Biochemist: The target is regulatory protein zeste from Myrmicinae, possibly just one domain of it: MQRQKNFSDAEKKSLINLIFLQRDVIENKESDRLIMVKKDKAWADITAQYNVNATIPRSEKSLRNCWDNMKKAARKYCAAIKRESYKTGINFFKNMMKYYRYAHQR

The starting nanobody, numbered sequentially along its chain: DVQLVESGGGVVQPGGSLRLSCVASGYTVSDGVNGWYRQAPGKEREKVAHIGSLGITYYADSAKGRFTISRDESKNTVYLQMNSLRPEDTAAYYCRANPYDDYGQYWGQGTLVTVSS

Structural biologist: Every structure and binding effect here comes from computation rather than measurement.

Biochemist: For the first round, would p.Leu54Asp with p.Tyr100Arg help or hurt the interaction?

Structural biologist: Hurt, by prediction. These substitutions put charges in the binder's CDR2 and CDR3 loops. Neither the variant nor the starting design docks convincingly, so no contacts explain the drop. The starting design is our incumbent.

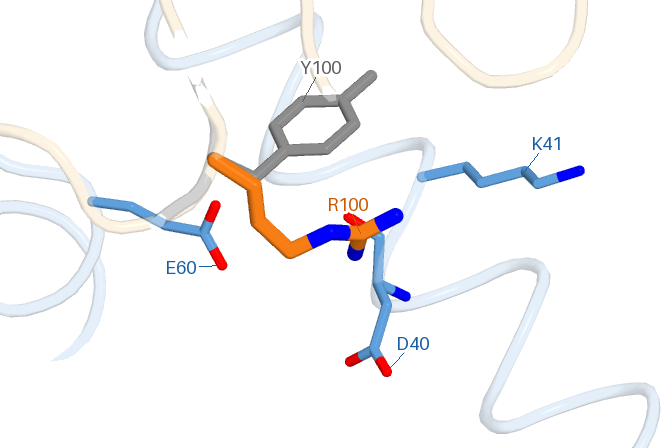
Binder p.Tyr100Arg near target Asp40, Lys41 and Glu60, with the old binder overlaid on the new pose; close-ups show old side chains gray, new ones orange and target residues blue. Throughout, dashed lines are the polar contacts of just the one model drawn; the text counts only contacts that most of the models share.

Biochemist: Which way do p.Val33Gln and p.Tyr100Leu shift affinity?

Structural biologist: Downward, the prediction says. The binder gains an amide in CDR1 and loses an aromatic ring in CDR3, but its placement stays uncertain, and I can't separate their effects.

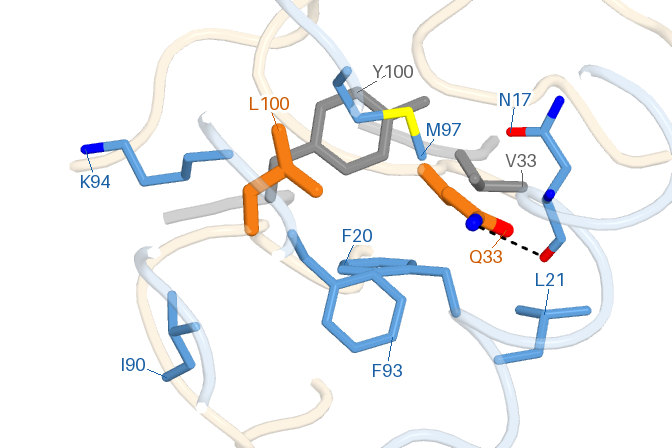
Binder p.Val33Gln and p.Tyr100Leu, with target Asn17, Phe20, Leu21 and Met97.

Biochemist: Does the nanobody bind better with p.Ser53Asn and p.Pro99Phe?

Structural biologist: No, it is predicted to bind worse. Replacing proline could loosen CDR3 while asparagine enlarges a polar site in CDR2, but there is no dependable interface to interpret.

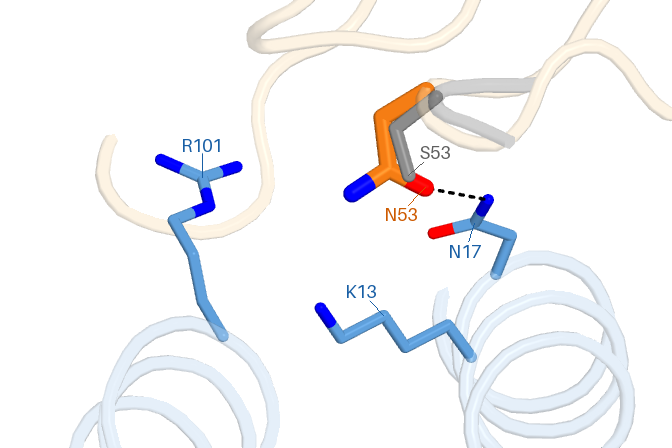
Binder p.Ser53Asn near target Lys13, Asn17 and Arg101, with the old binder overlaid on the new pose.

Biochemist: What does p.Pro99Trp alone do to binding?

Structural biologist: Decline, as modelled. The docking is still unresolved. Both variants that replace this CDR3 proline fare worse, so its backbone constraint may be useful, or an aromatic ring may fit badly there.

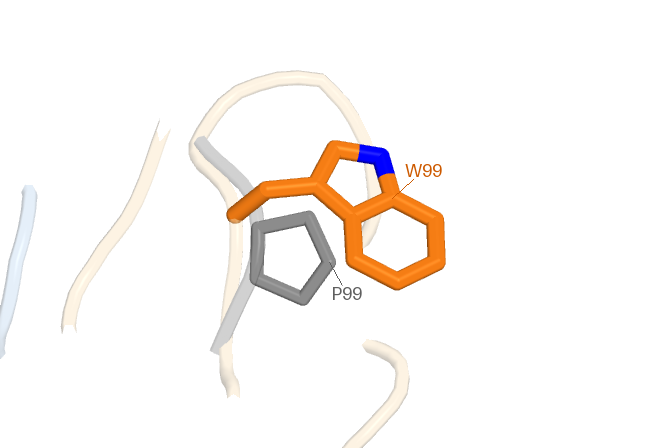
Binder p.Pro99Trp, with the old binder overlaid on the new pose and no target residue near enough to draw.

Biochemist: Is the p.Leu54Met variant predicted to be the better binder?

Structural biologist: No, predicted comparable. One hydrophobic CDR2 side chain replaces another of similar size, and neither version finds a trustworthy position on the target. Leucine stays.

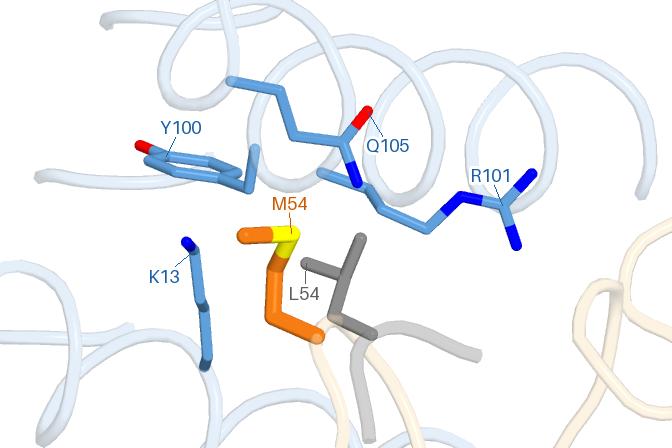
Binder p.Leu54Met, with target Lys13, Tyr100, Arg101 and Gln105.

Biochemist: Do p.Ile56Ser and p.Asn98Tyr make a better or a worse binder?

Structural biologist: A worse one, in the prediction. CDR2 gets a small hydroxyl group and CDR3 a large ring, but with no settled pose the cause is unclear. We still have the starting design.

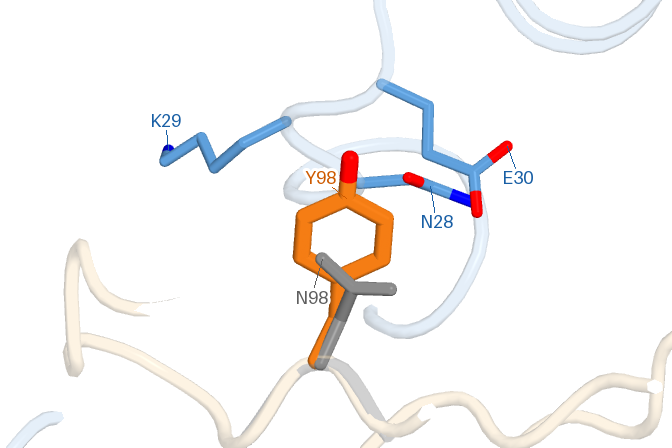
Binder p.Asn98Tyr near target Asn28, Lys29 and Glu30, with the old binder overlaid on the new pose.

Biochemist: Would p.Ile56Asp help or hurt?

Structural biologist: Help, and the predicted gain is large. Where the isoleucine version has no reliable pose, the binder now docks, with Asp56 in CDR2 resting against target Lys13 and hydrogen-bonding to target Asn17. A short carboxylate can accept a hydrogen bond from an amide and suits the neighborhood of a lysine, which plausibly anchors the loop. This becomes the incumbent.

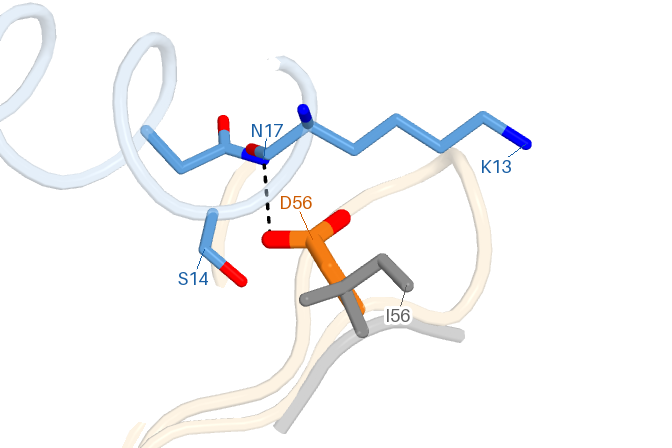
Binder p.Ile56Asp, with target Lys13, Ser14 and Asn17.

Biochemist: In which direction do p.Ser53His and p.Leu54Trp move affinity?

Structural biologist: Upward, as computed. In CDR2, Ser53 has a backbone hydrogen bond with target Arg101; His53 also hydrogen-bonds to that arginine and adds packing on target Met97. Binder Leu54 lies against target Lys13, Met97 and Arg101, whereas Trp54 covers Lys13, Ile16, Met97 and the target's Tyr100. The rings probably bury more nonpolar surface, though I can't divide the credit. Both join Asp56 in the incumbent.

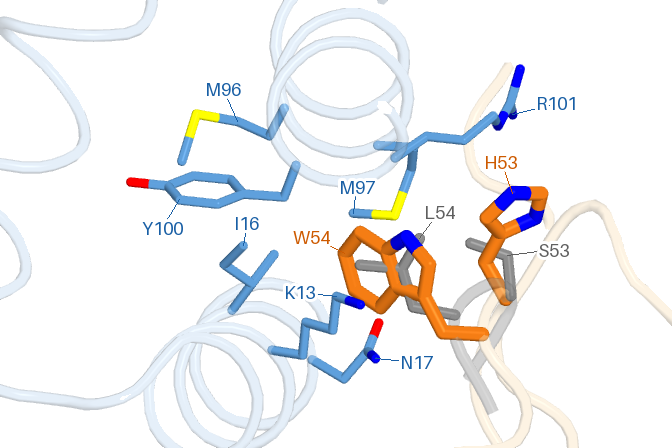
Binder p.Ser53His and p.Leu54Trp, with target Lys13, Ile16, Met97, Tyr100 and Arg101.

Biochemist: Is binding better with p.Trp54Asn?

Structural biologist: No, far worse by prediction. The tryptophan's packing on target Lys13, Ile16, Met97 and Tyr100 gives way to a complex with no credible pose. A small polar amide presumably cannot cover that largely hydrophobic patch, so Trp54 remains.

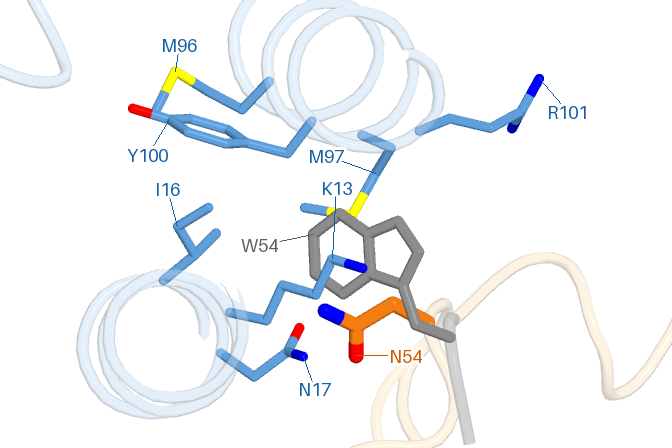
Binder p.Trp54Asn overlaid on the earlier design's pose, with target Lys13, Ile16, Met97 and Tyr100.

Biochemist: What is the consequence of p.Asp101Tyr?

Structural biologist: Decline, according to the model. Asp101 in CDR3 only grazes target Ile90 and Lys94, and tyrosine makes no consistent contact. Perhaps the negative charge is useful near that lysine. Aspartate stays.

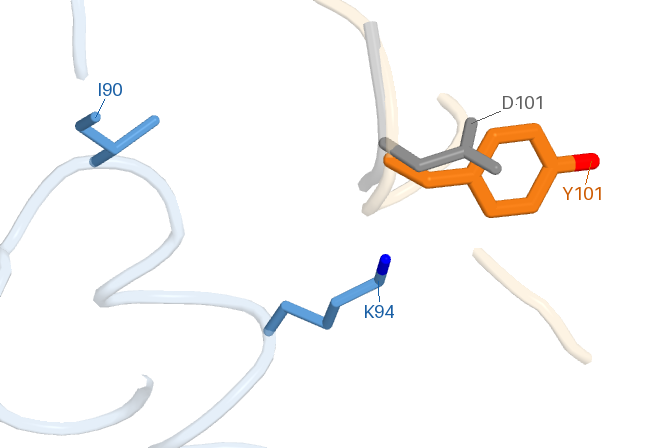
Binder p.Asp101Tyr, with target Ile90 and Lys94.

Biochemist: Is p.Asp101Trp predicted to give the better binder?

Structural biologist: No, predicted worse. Unlike the lightly touching aspartate, tryptophan does pack on target Lys94, and binder Tyr103 gains packing on target Arg23. Those additions don't explain a decline. Both aromatic replacements remove the charge and add bulk, and either could be the cost.

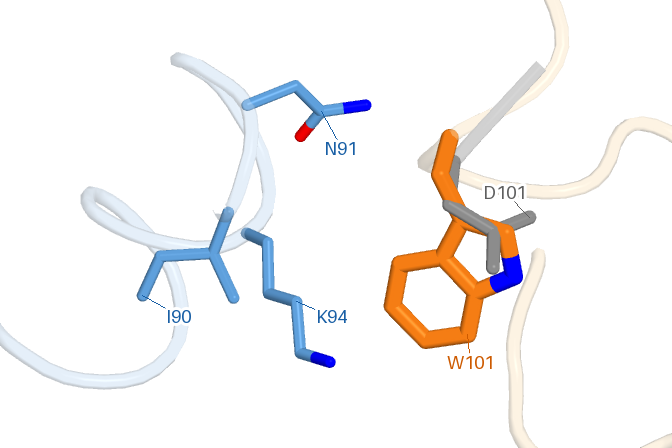
Binder p.Asp101Trp, with target Ile90, Asn91 and Lys94.

Biochemist: How would you assess p.Gly52Lys with p.Asp101Asn, better or worse?

Structural biologist: A much worse binder, as modelled. In the incumbent, Gly52 of CDR2 just brushes target Asn17, and Asp101 skims target Ile90 and Lys94; the variant has no dependable pose. Lysine may crowd the target helix, but the acidic charge at binder position 101 disappears too, so neither can be singled out.

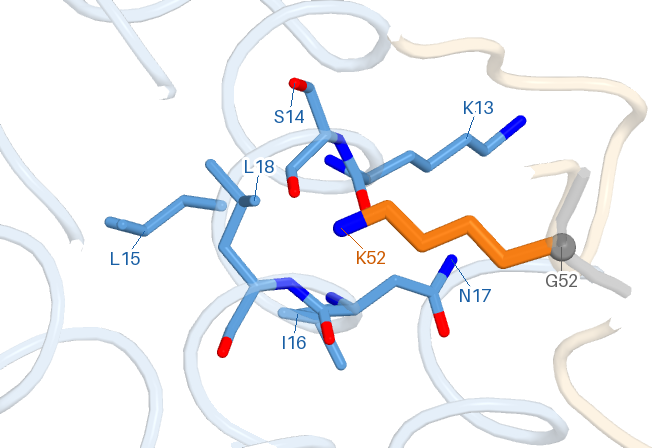
Binder p.Gly52Lys overlaid on the earlier design's pose, with target Lys13, Ser14, Asn17 and Leu18.

Biochemist: Would p.His53Asp with p.Trp54Tyr help or hurt?

Structural biologist: Hurt, the model says. Binder Asp53 still packs on target Met97 and turns histidine's hydrogen bond with target Arg101 into a salt bridge, while binder His50 gains target Leu21. But Tyr54 holds only target Lys13, giving up tryptophan's contacts with target Ile16, Met97 and Tyr100. I suspect the lost packing outweighs the new ion pair, although the substitutions aren't separated. The incumbent stands.

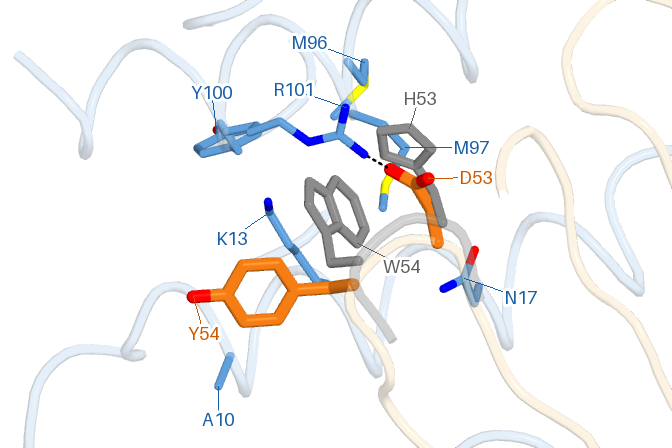
Binder p.His53Asp and p.Trp54Tyr, with target Lys13, Met97, Tyr100 and Arg101.

Biochemist: Which way does p.Tyr59Trp shift affinity?

Structural biologist: Neither way; predicted affinity is about unchanged. Either residue at this CDR2 position hydrogen-bonds to target Asn53 through the backbone, which may be why the ring matters little. Binder Lys64 loses its hydrogen bond to the backbone of target Val52, with no evident net cost. Tyrosine stays.

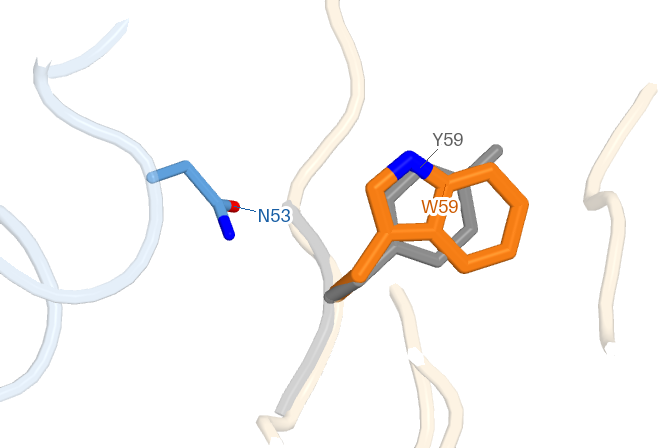
Binder p.Tyr59Trp, with target Asn53.

Biochemist: Does the nanobody bind better with p.Tyr58Ile and p.Tyr103His?

Structural biologist: Yes, better in the prediction. In CDR2, Tyr58 lies on target Gln49, whereas Ile58 packs on target Leu18 and Asn53. In CDR3, His103 keeps tyrosine's packing on target Ile90 but drops the hydrogen bond to its backbone. Binder Lys47 now meets target Gln49, and binder His50 meets target Leu21. Smaller side chains may let this face sit more snugly, though either substitution could be responsible. The incumbent takes both.

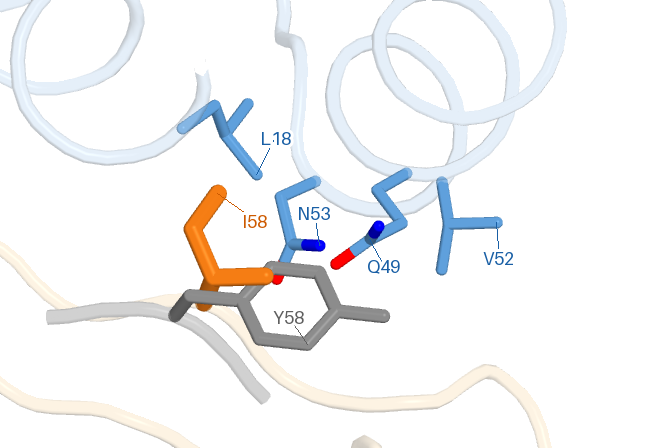
Binder p.Tyr58Ile, with target Leu18, Gln49, Val52 and Asn53.

Biochemist: Sum up the binding effect of p.Asp56Tyr.

Structural biologist: Decline, and a steep one as computed. Aspartate hydrogen-bonds to target Asn17; with tyrosine, the docking becomes unreliable. Isoleucine gives no settled pose here either, nor does serine in its paired substitution, so the site seems to favor a compact acidic group. Asp56 is retained.

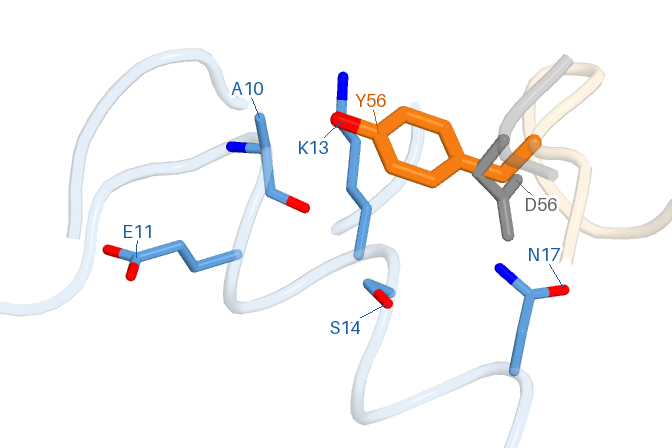
Binder p.Asp56Tyr, with target Lys13, Ser14 and Asn17.

Biochemist: Is the variant with p.Trp54Leu and p.His103Tyr predicted to be better?

Structural biologist: No, predicted far worse. Both restore starting residues. Binder Leu54 touches only target Lys13, where tryptophan also reaches Ile16 and Met97. Binder Tyr103 keeps histidine's contact with target Ile90 and adds target Arg23. Lost hydrophobic coverage would fit the asparagine and tyrosine results at position 54, but position 103 may contribute. Neither reversal is kept.

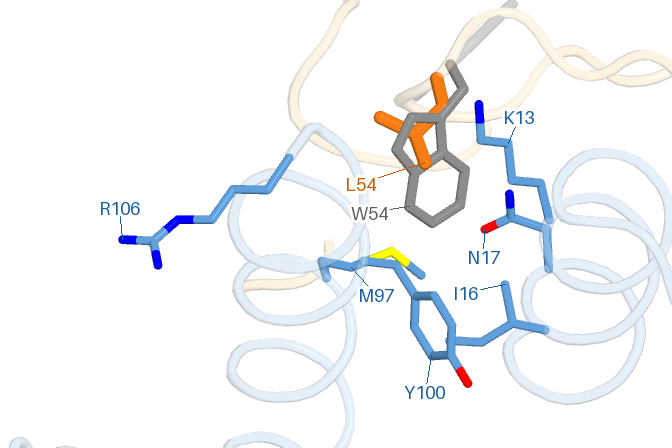
Binder p.Trp54Leu, with target Lys13, Ile16, Met97 and Tyr100.

Biochemist: Does p.Tyr100Glu make it a better or a worse binder?

Structural biologist: A worse one, by prediction. The binder's Tyr100, in CDR3, hydrogen-bonds to target Asn17 and packs on target Phe20 and Met97. Glutamate makes only glancing contact with target Phe20 and Lys94. Elsewhere, binder His53 gains a backbone hydrogen bond with target Asn17, Trp54 packs on that asparagine, and His103 hydrogen-bonds to target Asp24. Apparently these don't make up for replacing a ring with a charge beside nonpolar residues.

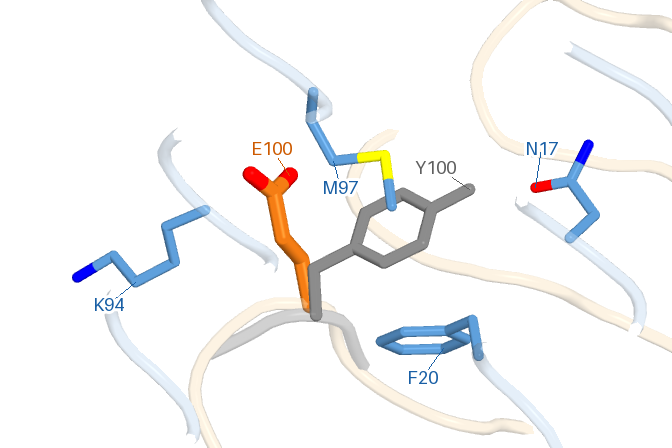
Binder p.Tyr100Glu, with target Asn17, Phe20, Lys94 and Met97.

Biochemist: Would p.His53Ala with p.Tyr100Trp help or hurt?

Structural biologist: Hurt, as modelled. Binder Ala53 has no lasting contact where histidine packs on target Met97. Binder Trp100 keeps target Phe20 and Met97 and adds target Arg101, but lacks tyrosine's hydrogen bond to target Asn17. Either loss could account for the result, and the incumbent holds.

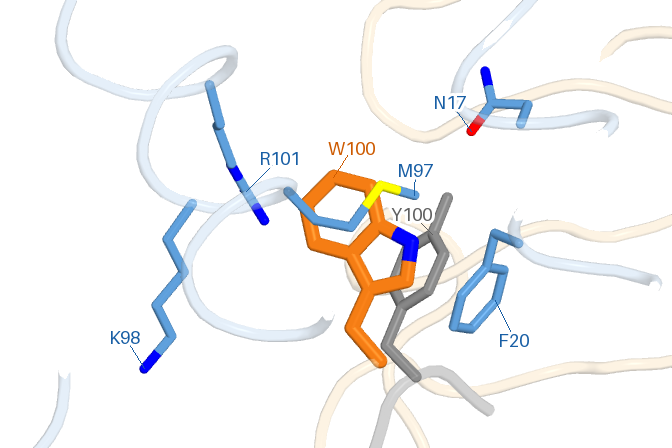
Binder p.Tyr100Trp, with target Asn17, Phe20, Met97 and Arg101.

Biochemist: Which design comes out best overall?

Structural biologist: The one carrying p.Ser53His, p.Leu54Trp, p.Ile56Asp, p.Tyr58Ile and p.Tyr103His. It has a confidently modelled interface and is predicted to bind far better than the start. Its sequence is: DVQLVESGGGVVQPGGSLRLSCVASGYTVSDGVNGWYRQAPGKEREKVAHIGHWGDTIYADSAKGRFTISRDESKNTVYLQMNSLRPEDTAAYYCRANPYDDHGQYWGQGTLVTVSS

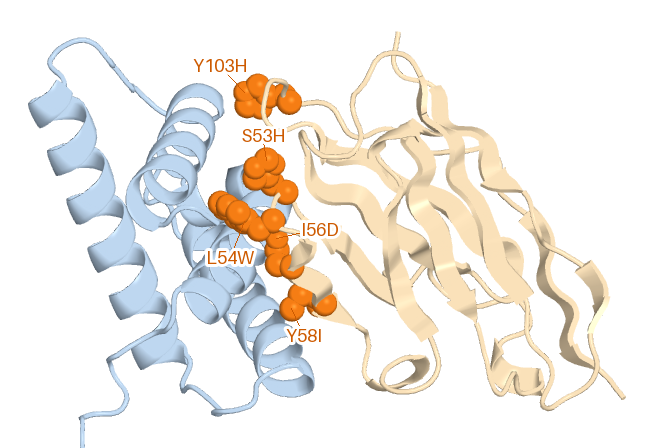
The whole final complex, with the target pale blue, the binder pale orange and side chains that differ from the start as orange spheres.

Biochemist: So what does this target want from a binder?

Structural biologist: The predictions favor a polar anchor with hydrophobic packing close by. The best-supported choices are in CDR2: aspartate at binder position 56, hydrogen-bonding to target Asn17, and tryptophan at 54, spanning target Lys13, Ile16 and Met97. In CDR3 they favor tyrosine at 100, which both hydrogen-bonds to target Asn17 and packs on target Phe20 and Met97, and aspartate at 101, beside target Lys94.

Binder His53 on target Met97, Ile58 on target Leu18 and Asn53, and His103 on target Ile90 also belong to the favored design, though each arrives in a paired substitution. Binder Val33, His50 and Asn98 together cover target Phe20 and Leu21, while framework Lys47, Asp61 and Lys64 reach target Gln49 and Val52. Binder position 59 interacts through the backbone and tolerates tyrosine or tryptophan.

The predictions argue against shrinking the binder's Trp54, putting bulky neutral groups at 56 or 101, or placing a charge at 100. Replacing binder Gly52 or Pro99 looks risky on thinner evidence. An added contact or salt bridge is no guarantee of a predicted gain, especially when packing around target Ile16, Phe20 and Met97 is lost.